Client: The target is a cupin type-2 domain-containing protein from Bradyrhizobium: MKTTFGLLLAVLLSLPANAQDSPFRKELKRADLTGTNLEVITSISEIKPGESSTLHIHHGEESFYVLEGGTIERPDGQQVPFPTATTGINVRDMPHGAFKVVGDATIKILTVHIVDKGKPLYDRSPSK

My starting nanobody, numbered sequentially along the chain, is: EVQLVESGGGLVQAGGSLRLSCVASGITKDLLYMAWYRQPPGNERDWVATIYGSVLYYADSVKGRFTVSRDNAKNTLYLQMNSLEPEDTATYYCWDKDSQIWGQGTLVTVSS

Co-folded model of the target and the binder:
Amino acid sequence: MKTTFGLLLAVLLSLPANAQDSPFRKELKRADLTGTNLEVITSISEIKPGESSTLHIHHGEESFYVLEGGTIERPDGQQVPFPTATTGINVRDMPHGAFKVVGDATIKILTVHIVDKGKPLYDRSPSK
Amino acid sequence: EVQLVESGGGLVQAGGSLRLSCVASGITKDLLYMAWYRQPPGNERDWVATIYGSVLYYADSVKGRFTVSRDNAKNTLYLQMNSLEPEDTATYYCWDKDSQIWGQGTLVTVSS
Repeated sequence: MKTTFGLLLAVLLSLPANAQDSPFRKELKRADLTGTNLEVITSISEIKPGESSTLHIHHGEESFYVLEGGTIERPDGQQVPFPTATTGINVRDMPHGAFKVVGDATIKILTVHIVDKGKPLYDRSPSK
Repeated sequence: EVQLVESGGGLVQAGGSLRLSCVASGITKDLLYMAWYRQPPGNERDWVATIYGSVLYYADSVKGRFTVSRDNAKNTLYLQMNSLEPEDTATYYCWDKDSQIWGQGTLVTVSS
């Protein structure tokens, strides 16, 4: 009597190591900044009503331009306009990006990150 | 036009304390998103602390030693620096996110 043991190989699918990226950001282009150890990343982020962007930092500067504005709720609960054509620079290592989109408009933001190569684009903010 | 002016820097012995002020003028609405940075001699500008509405954030290197506060009636952001060390020697800048304006800086020197 021959007993055949079938070995059931469980395939463990490892989760991607990119959990620090934003679910709202679509990367459009990436290139080295010539003559440096920096890279340039162009993206569009779309954040719908009811969705929240979480607090983060970048290892470099982020230039942004609001393509389609809306209303946001800040961490202190205040609701404020975030108008179309708003622009600015989030400076290296500054915690930013904590807000919830409220109202009925999707917010759409063009971003250009100029950041250290080899580090995650989104990194964890220091705690309080 | 928004203008930020830092003050309160100076020479202090290690272990000492200083309080920096950043007075804002030319504002048309509350300054709700401001930060402190510092630039050590010969080095890049480093983030120190942020106030966003009522929420405060600190760099790990200063947490527990530095405290940010704001007096909205005076349009003034403060940085209380305690237990100062020579590594805290830098020009300290305040910055406002909405206006994208930097102050001119105030020098802090911590002697051993």

Consultant: The structures and binding effects here are plausible, but all are computed rather than measured.

Client: Would Tyr52Lys + Ser54Leu make the binder better?

Consultant: Probably not; it looks far worse. In the binder's CDR2 loop, Tyr52 rests against target Arg74 and Pro75, while Ser54 grazes target Asp76. Lysine might be repelled by the arginine, but the mutant has no reliable modelled position on the target, so that is an inference. The starting design remains our reference.

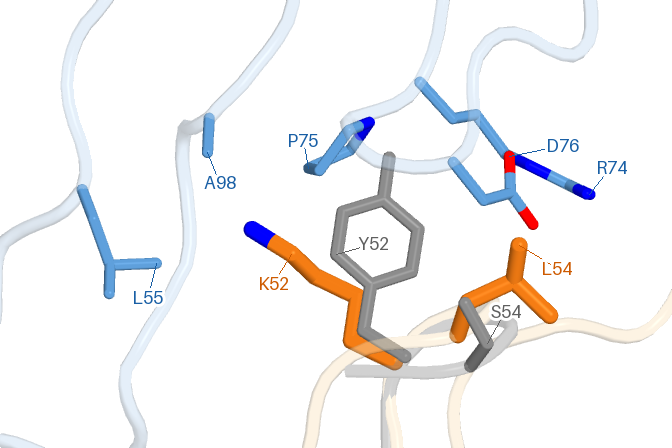
Tyr52Lys + Ser54Leu overlaid on the reference pose, with old side chains gray, new ones orange and target residues, including Arg74, Pro75 and Asp76, blue. Only one of the repeated predictions is pictured each time, with dashes for its possible hydrogen bonds; a bond that most other predictions lack is treated as absent in the text.

Client: Would Tyr52Pro + Tyr57Leu be a stronger or a weaker candidate?

Consultant: Much weaker, the prediction suggests, with no dependable binding arrangement. Binder Tyr57 lies against target Leu55, Pro95 and Lys128. The mutant gives up both aromatic rings, and proline may also distort CDR2, so either swap could be responsible.

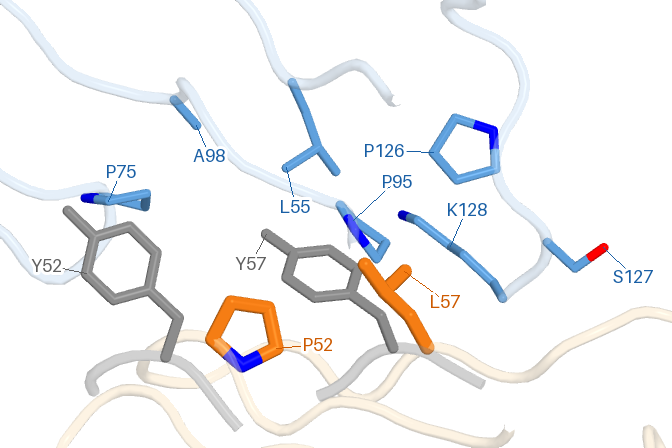
Tyr52Pro + Tyr57Leu near target Leu55, Pro75, Pro95 and Lys128.

Client: I'm deciding whether to order Tyr33Arg + Tyr52Phe. Does it bind better or worse than the reference?

Consultant: Worse; predicted binding drops sharply, and the docking is uncertain. Tyr33, in the binder's CDR1, touches target Met94 and His96 and hydrogen-bonds to the backbone of target Pro95. Flexible, charged arginine may fit there poorly, though losing the hydroxyl of Tyr52 could matter too.

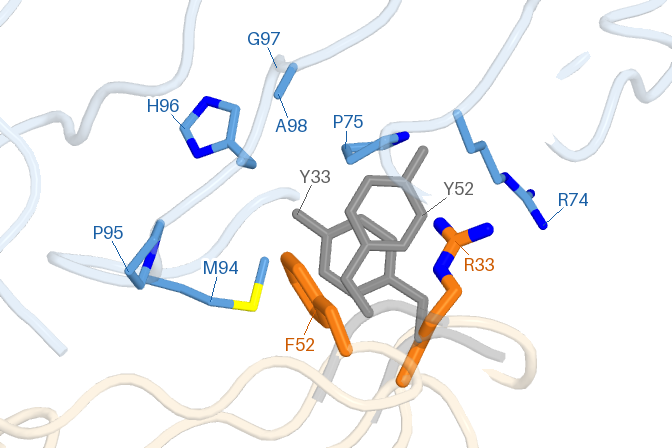
Tyr33Arg + Tyr52Phe beside target Arg74, Met94, Pro95 and His96.

Client: Would Thr50Val + Tyr57Phe improve the binder?

Consultant: Probably not; it looks far worse. Binder Thr50, in CDR2, only brushes target Met94 and Pro95, and Tyr57 also meets that proline. Both swaps roughly preserve shape while removing a hydroxyl, yet no convincing complex emerges. Neither hydroxyl has a modelled bond to the target, so the contacts don't explain this.

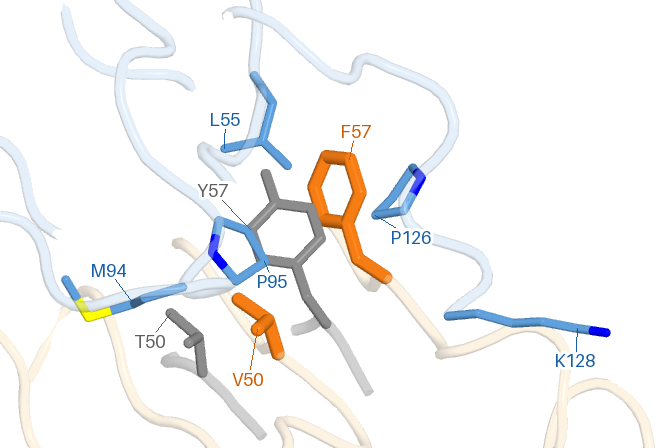
Thr50Val + Tyr57Phe with target Leu55, Met94, Pro95 and Lys128.

Client: Is Ser54Arg + Gln100Met a stronger or a weaker candidate?

Consultant: Far weaker, by prediction. Gln100, in the binder's CDR3, lies along target Gly88 and Ile89 and hydrogen-bonds to the latter's backbone. Methionine lacks its amide, and arginine adds bulk near target Asp76. With the mutant's placement unresolved, I can't separate those effects.

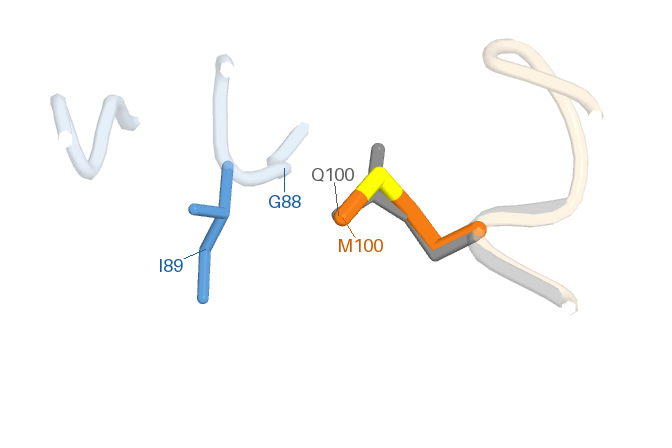
Gln100Met overlaid on the reference pose beside target Gly88 and Ile89.

Client: Should I expect Tyr52Asn + Leu56Val to bind better or worse?

Consultant: Better; predicted binding improves. Binder Asn52 hydrogen-bonds to target Arg74, where tyrosine leaned on Arg74 and Pro75. Binder position 56 skims target Lys128 both before and after. A small hydrogen-bond acceptor plausibly suits the arginine, though neither swap is tested alone. This mutant becomes the reference.

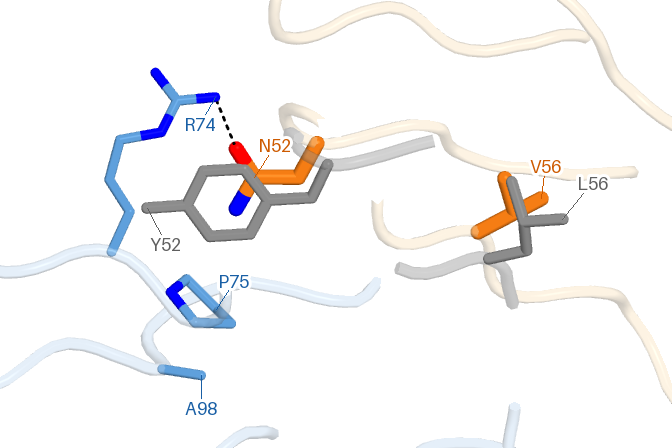
Tyr52Asn + Leu56Val with target Arg74, Pro75 and Ala98.

Client: Would Leu32Ala make the binder better?

Consultant: Probably not; it looks unchanged. Binder Leu32, in CDR1, sits against target Arg74, which alanine hardly reaches. That arginine loses its hydrogen bond to binder Asn52 but gains a salt bridge to binder Asp30, perhaps in compensation. The reference keeps leucine.

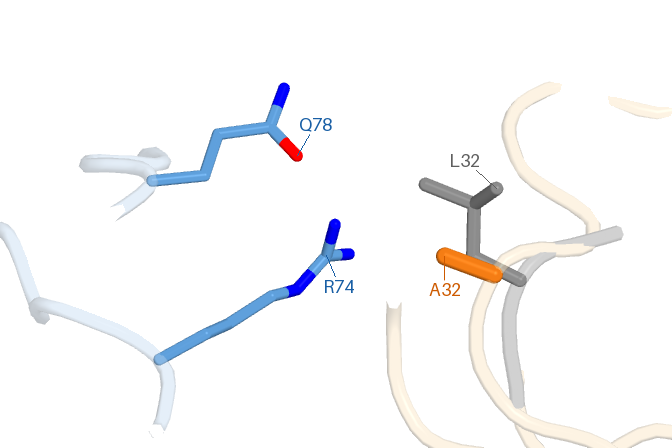
Leu32Ala near target Arg74 and Gln78.

Client: Would Lys97Gln + Gln100Glu be a stronger or a weaker candidate?

Consultant: Much weaker, it seems from the prediction. Binder Lys97, in CDR3, hydrogen-bonds to target Asn90 and touches Met94, whereas Gln97 only grazes target Phe64, Ile89 and Asn90. Glu100 keeps the bond to the target's Ile89 backbone. Elsewhere, binder Leu32 and Asn52 let go of target Arg74, and binder Trp95 of target Met94. Making CDR3 more negative may unsettle the wider interface.

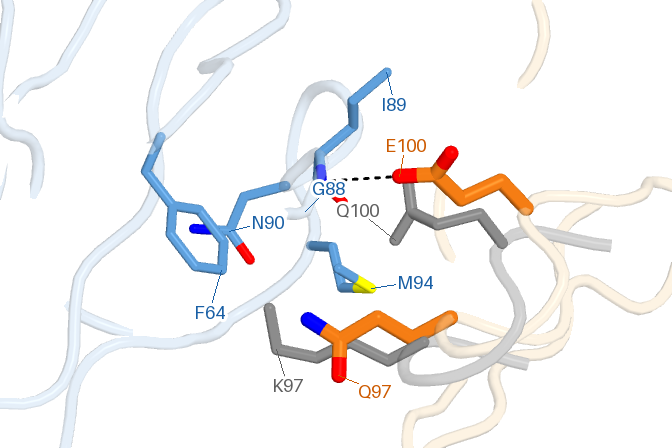
Lys97Gln + Gln100Glu among target Phe64, Ile89, Asn90 and Met94.

Client: I'm considering Ser54Leu + Tyr57Asp. Does it bind better or worse?

Consultant: Worse; expected binding falls steeply, with no trustworthy docking. In the reference, binder Ser54 has a backbone hydrogen bond with target Asp76. Leucine might disturb that, while aspartate at 57 would offer a short, charged group to the nonpolar target residues Leu55 and Pro95.

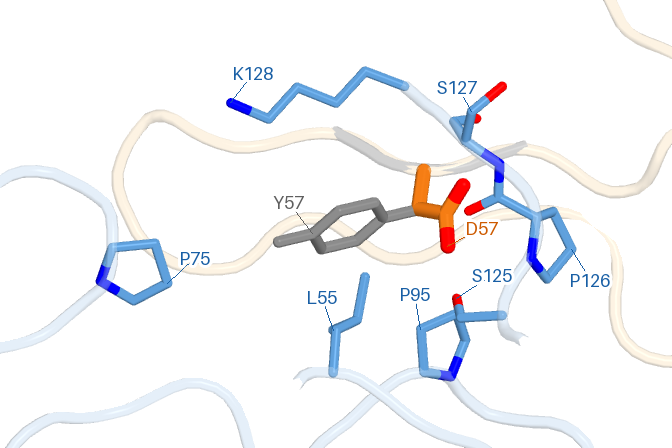
Tyr57Asp overlaid on the reference pose near target Leu55, Pro95 and Lys128.

Client: Would Gly53Arg + Ser54Arg help?

Consultant: Probably not; it looks far worse, and the mutant finds no clear seat. Binder Gly53 lies at the edge of target Arg74 and Asp76. Arginines could pair with the aspartate in principle, but here they may crowd CDR2 or repel Arg74.

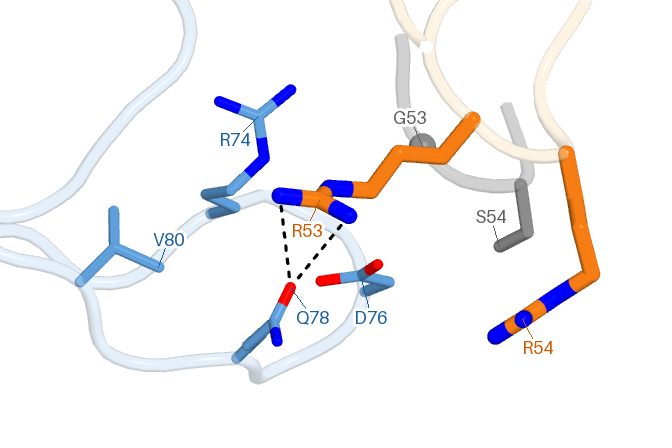
Gly53Arg + Ser54Arg beside target Arg74, Asp76 and Gln78.

Client: Is Leu32Phe + Tyr57Asp a stronger or a weaker candidate?

Consultant: Far weaker, as modelled, and its orientation is uncertain. Aspartate again replaces the binder ring that covers target Leu55 and Pro95. That could account for the drop, so we learn little about phenylalanine next to target Arg74.

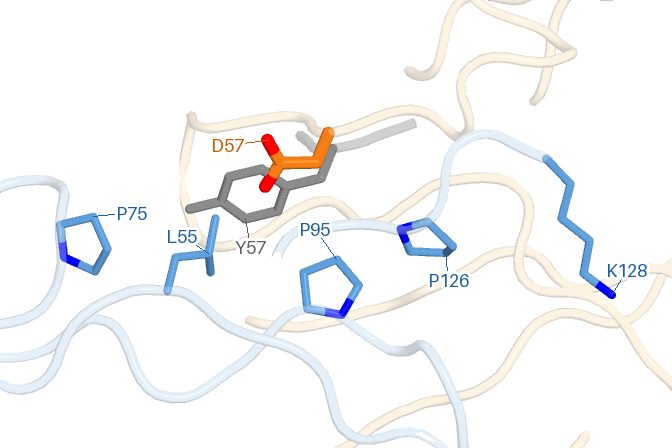
Tyr57Asp with target Leu55, Pro95 and Lys128.

Client: If I order Ala35Val + Gly53Asp, should it bind better or worse?

Consultant: Worse; predicted binding drops heavily, leaving no credible complex. Binder Ala35, in CDR1, has no lasting contact with the target, so valine might disturb the nanobody's own packing. Aspartate at 53 sacrifices glycine's flexibility and brings a like charge toward target Asp76.

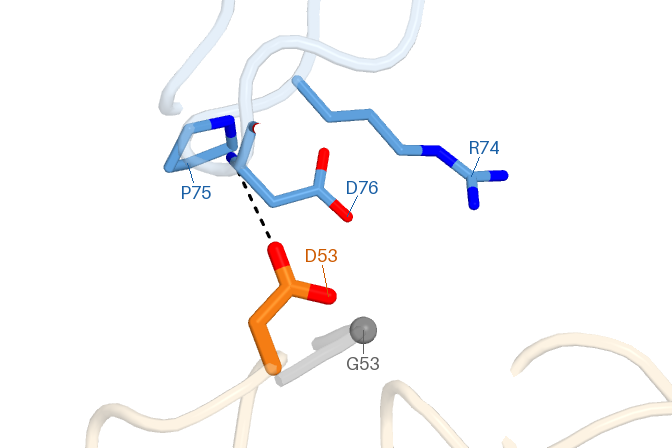
Gly53Asp near target Arg74, Pro75 and Asp76.

Client: Would Leu32Ile + Tyr57Pro make the binder better?

Consultant: Probably not; it looks far worse, with no well-defined fit. Isoleucine changes the branching beside target Arg74. Proline seems the harsher swap, removing the ring that meets target Leu55, Pro95 and Lys128 while constraining the binder's backbone.

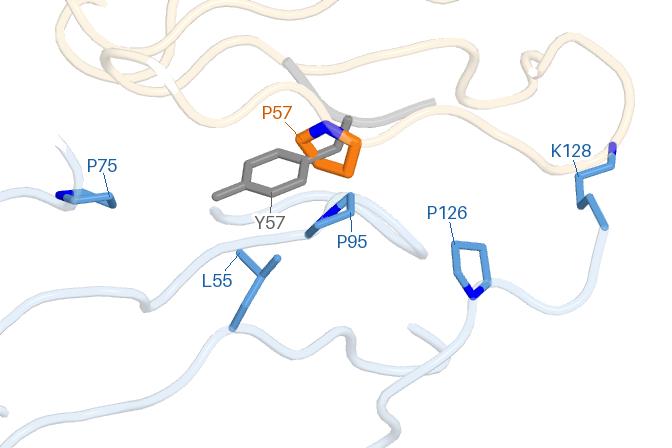
Tyr57Pro beside target Leu55, Pro95 and Lys128.

Client: Would Gln100Ala be a stronger or a weaker candidate?

Consultant: Stronger, the prediction suggests. Yet alanine gives up glutamine's contact with target Gly88 and Ile89, including the backbone hydrogen bond, and binder Trp95 loses touch with target Met94. The contacts don't explain the gain, although it belongs to this swap alone. Ala100 joins the reference.

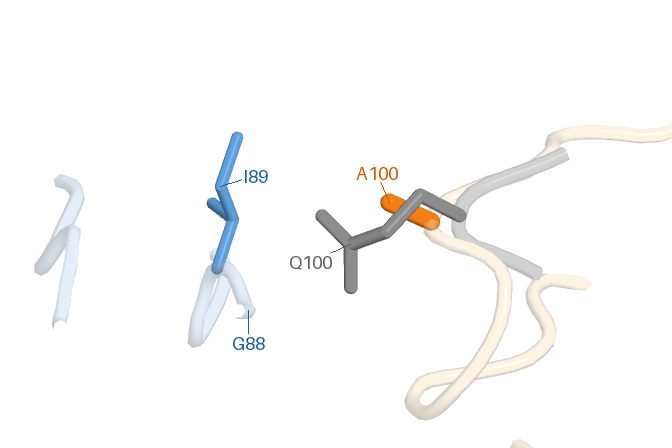
Gln100Ala with target Gly88 and Ile89.

Client: I'm weighing Leu32Tyr + Lys97Gln. Does it bind better or worse than the reference?

Consultant: Better; computed binding improves. Binder Tyr32 keeps the contact with target Arg74, reaches Gln78, and hydrogen-bonds to Asp76 and Gln78, as leucine's side chain cannot. Binder Gln97 retains lysine's links to target Asn90 and Met94 and adds a hydrogen bond to the Ile89 backbone. Binder Tyr33 and Trp95 settle against target Met94, with Tyr33 leaving target His96.

Gln97 engages more fully here than alongside Glu100, perhaps because Ala100 leaves that target backbone free. Either swap could drive the gain, and both enter the reference.

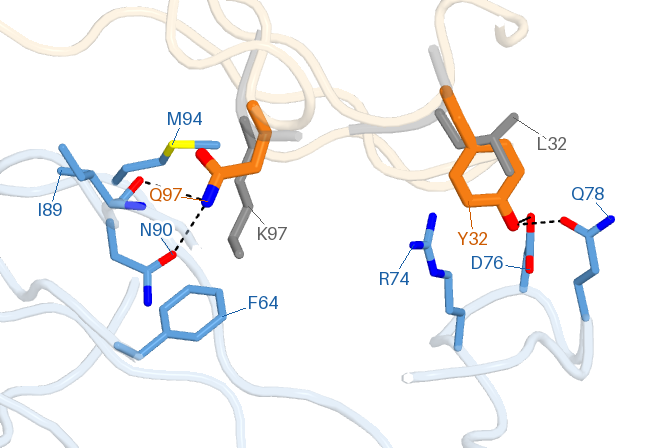
Leu32Tyr + Lys97Gln among target Arg74, Asp76, Gln78, Ile89 and Asn90.

Client: Would Val56Pro + Ala100Gln improve it?

Consultant: Probably not; it looks far worse. Binder Gln100 regains its contacts with target Gly88 and Ile89, and Pro56, like valine, merely skims target Lys128. Binder Tyr32 now leans on target Asp76 without a hydrogen bond and loses Gln78 entirely. A new salt bridge from binder Asp98 to target Arg74 apparently can't compensate. Proline may strain CDR2, and restoring glutamine undoes a favorable swap.

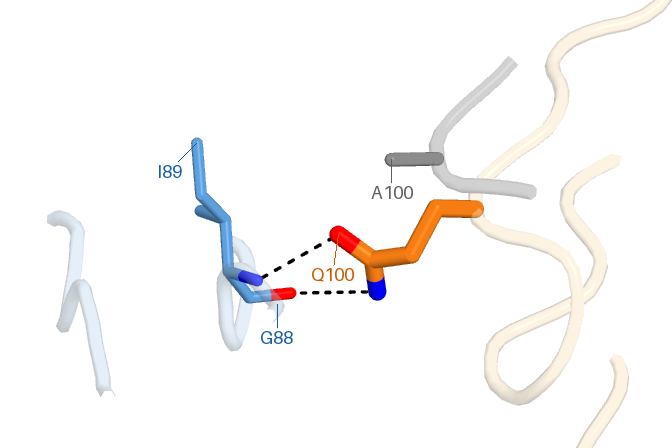
Ala100Gln near target Gly88 and Ile89.

Client: Is Ala35Arg + Val55Leu a stronger or a weaker candidate?

Consultant: Much weaker in the prediction, which can't place it reliably. In this reference, binder Ala35 nestles against target Met94, and binder Val55 against target Pro75, Asp76 and Lys128. Both swaps add bulk, and arginine would probably bury a charge beside the methionine.

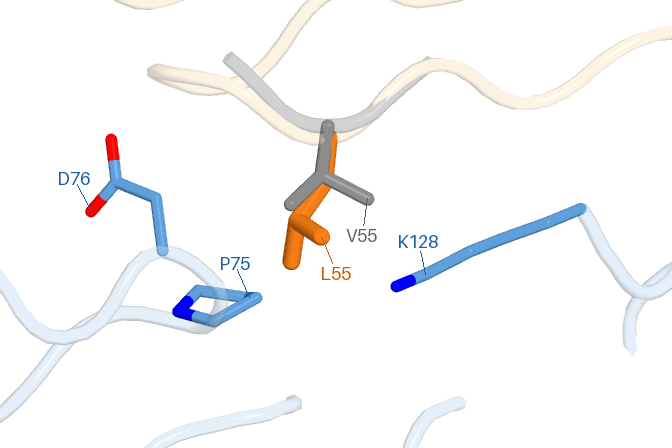
Val55Leu overlaid on the reference pose with target Pro75, Asp76 and Lys128.

Client: Should Asn52Ile + Ser54Asn bind better or worse?

Consultant: Neither; predicted binding is about the same. Binder Asn52 now rests on target Pro75, whereas isoleucine only brushes target Leu55 and Pro95. Asn54 loses serine's backbone hydrogen bond with target Asp76. Binder Tyr32 also parts from target Gln78, and binder Val55 from target Pro75. The contacts don't show why this costs so little, and the reference stands.

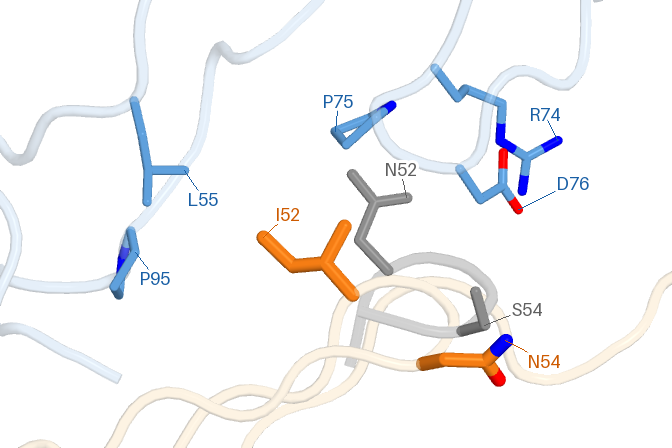
Asn52Ile + Ser54Asn beside target Leu55, Pro75, Asp76 and Pro95.

Client: Which design comes out best overall?

Consultant: The one carrying Leu32Tyr + Tyr52Asn + Leu56Val + Lys97Gln + Gln100Ala. It has a confidently modelled interface and is predicted to bind far better than the start: EVQLVESGGGLVQAGGSLRLSCVASGITKDLYYMAWYRQPPGNERDWVATINGSVVYYADSVKGRFTVSRDNAKNTLYLQMNSLEPEDTATYYCWDQDSAIWGQGTLVTVSS

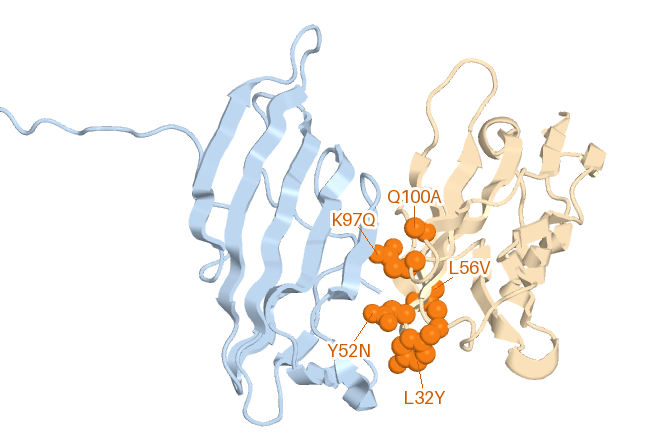
The final complex, with the target pale blue, the binder pale orange and side chains that differ from the start as orange spheres.

Client: So what does this target want from a binder?

Consultant: The predictions favor aromatic cover for the target loop from Val91 to Pro95. Binder Tyr33, Tyr57 and Trp95 supply it, along with framework residues Tyr37, Trp47 and Trp102, while the smaller Ala35 and Thr50 fit against target Met94. Binder Lys63 adds hydrogen bonds at the target's tail. The roles of Trp95 and the framework rest on modelled contacts alone.

At the polar edges, they favor side chains that can both pack and hydrogen-bond: binder Tyr32 facing target Arg74, Asp76 and Gln78, together with Gln97 facing target Ile89 and Asn90. Binder position 100 does best with small alanine, despite its lack of steady contact. Position 52 needs no ring, since asparagine and isoleucine both appear acceptable.

They disfavor replacing binder Tyr57 or Tyr33, enlarging Ala35, Gly53 or Val55, putting leucine or arginine at 54, and introducing proline into CDR2. Those warnings all come from paired swaps, so the blame on any single residue remains tentative.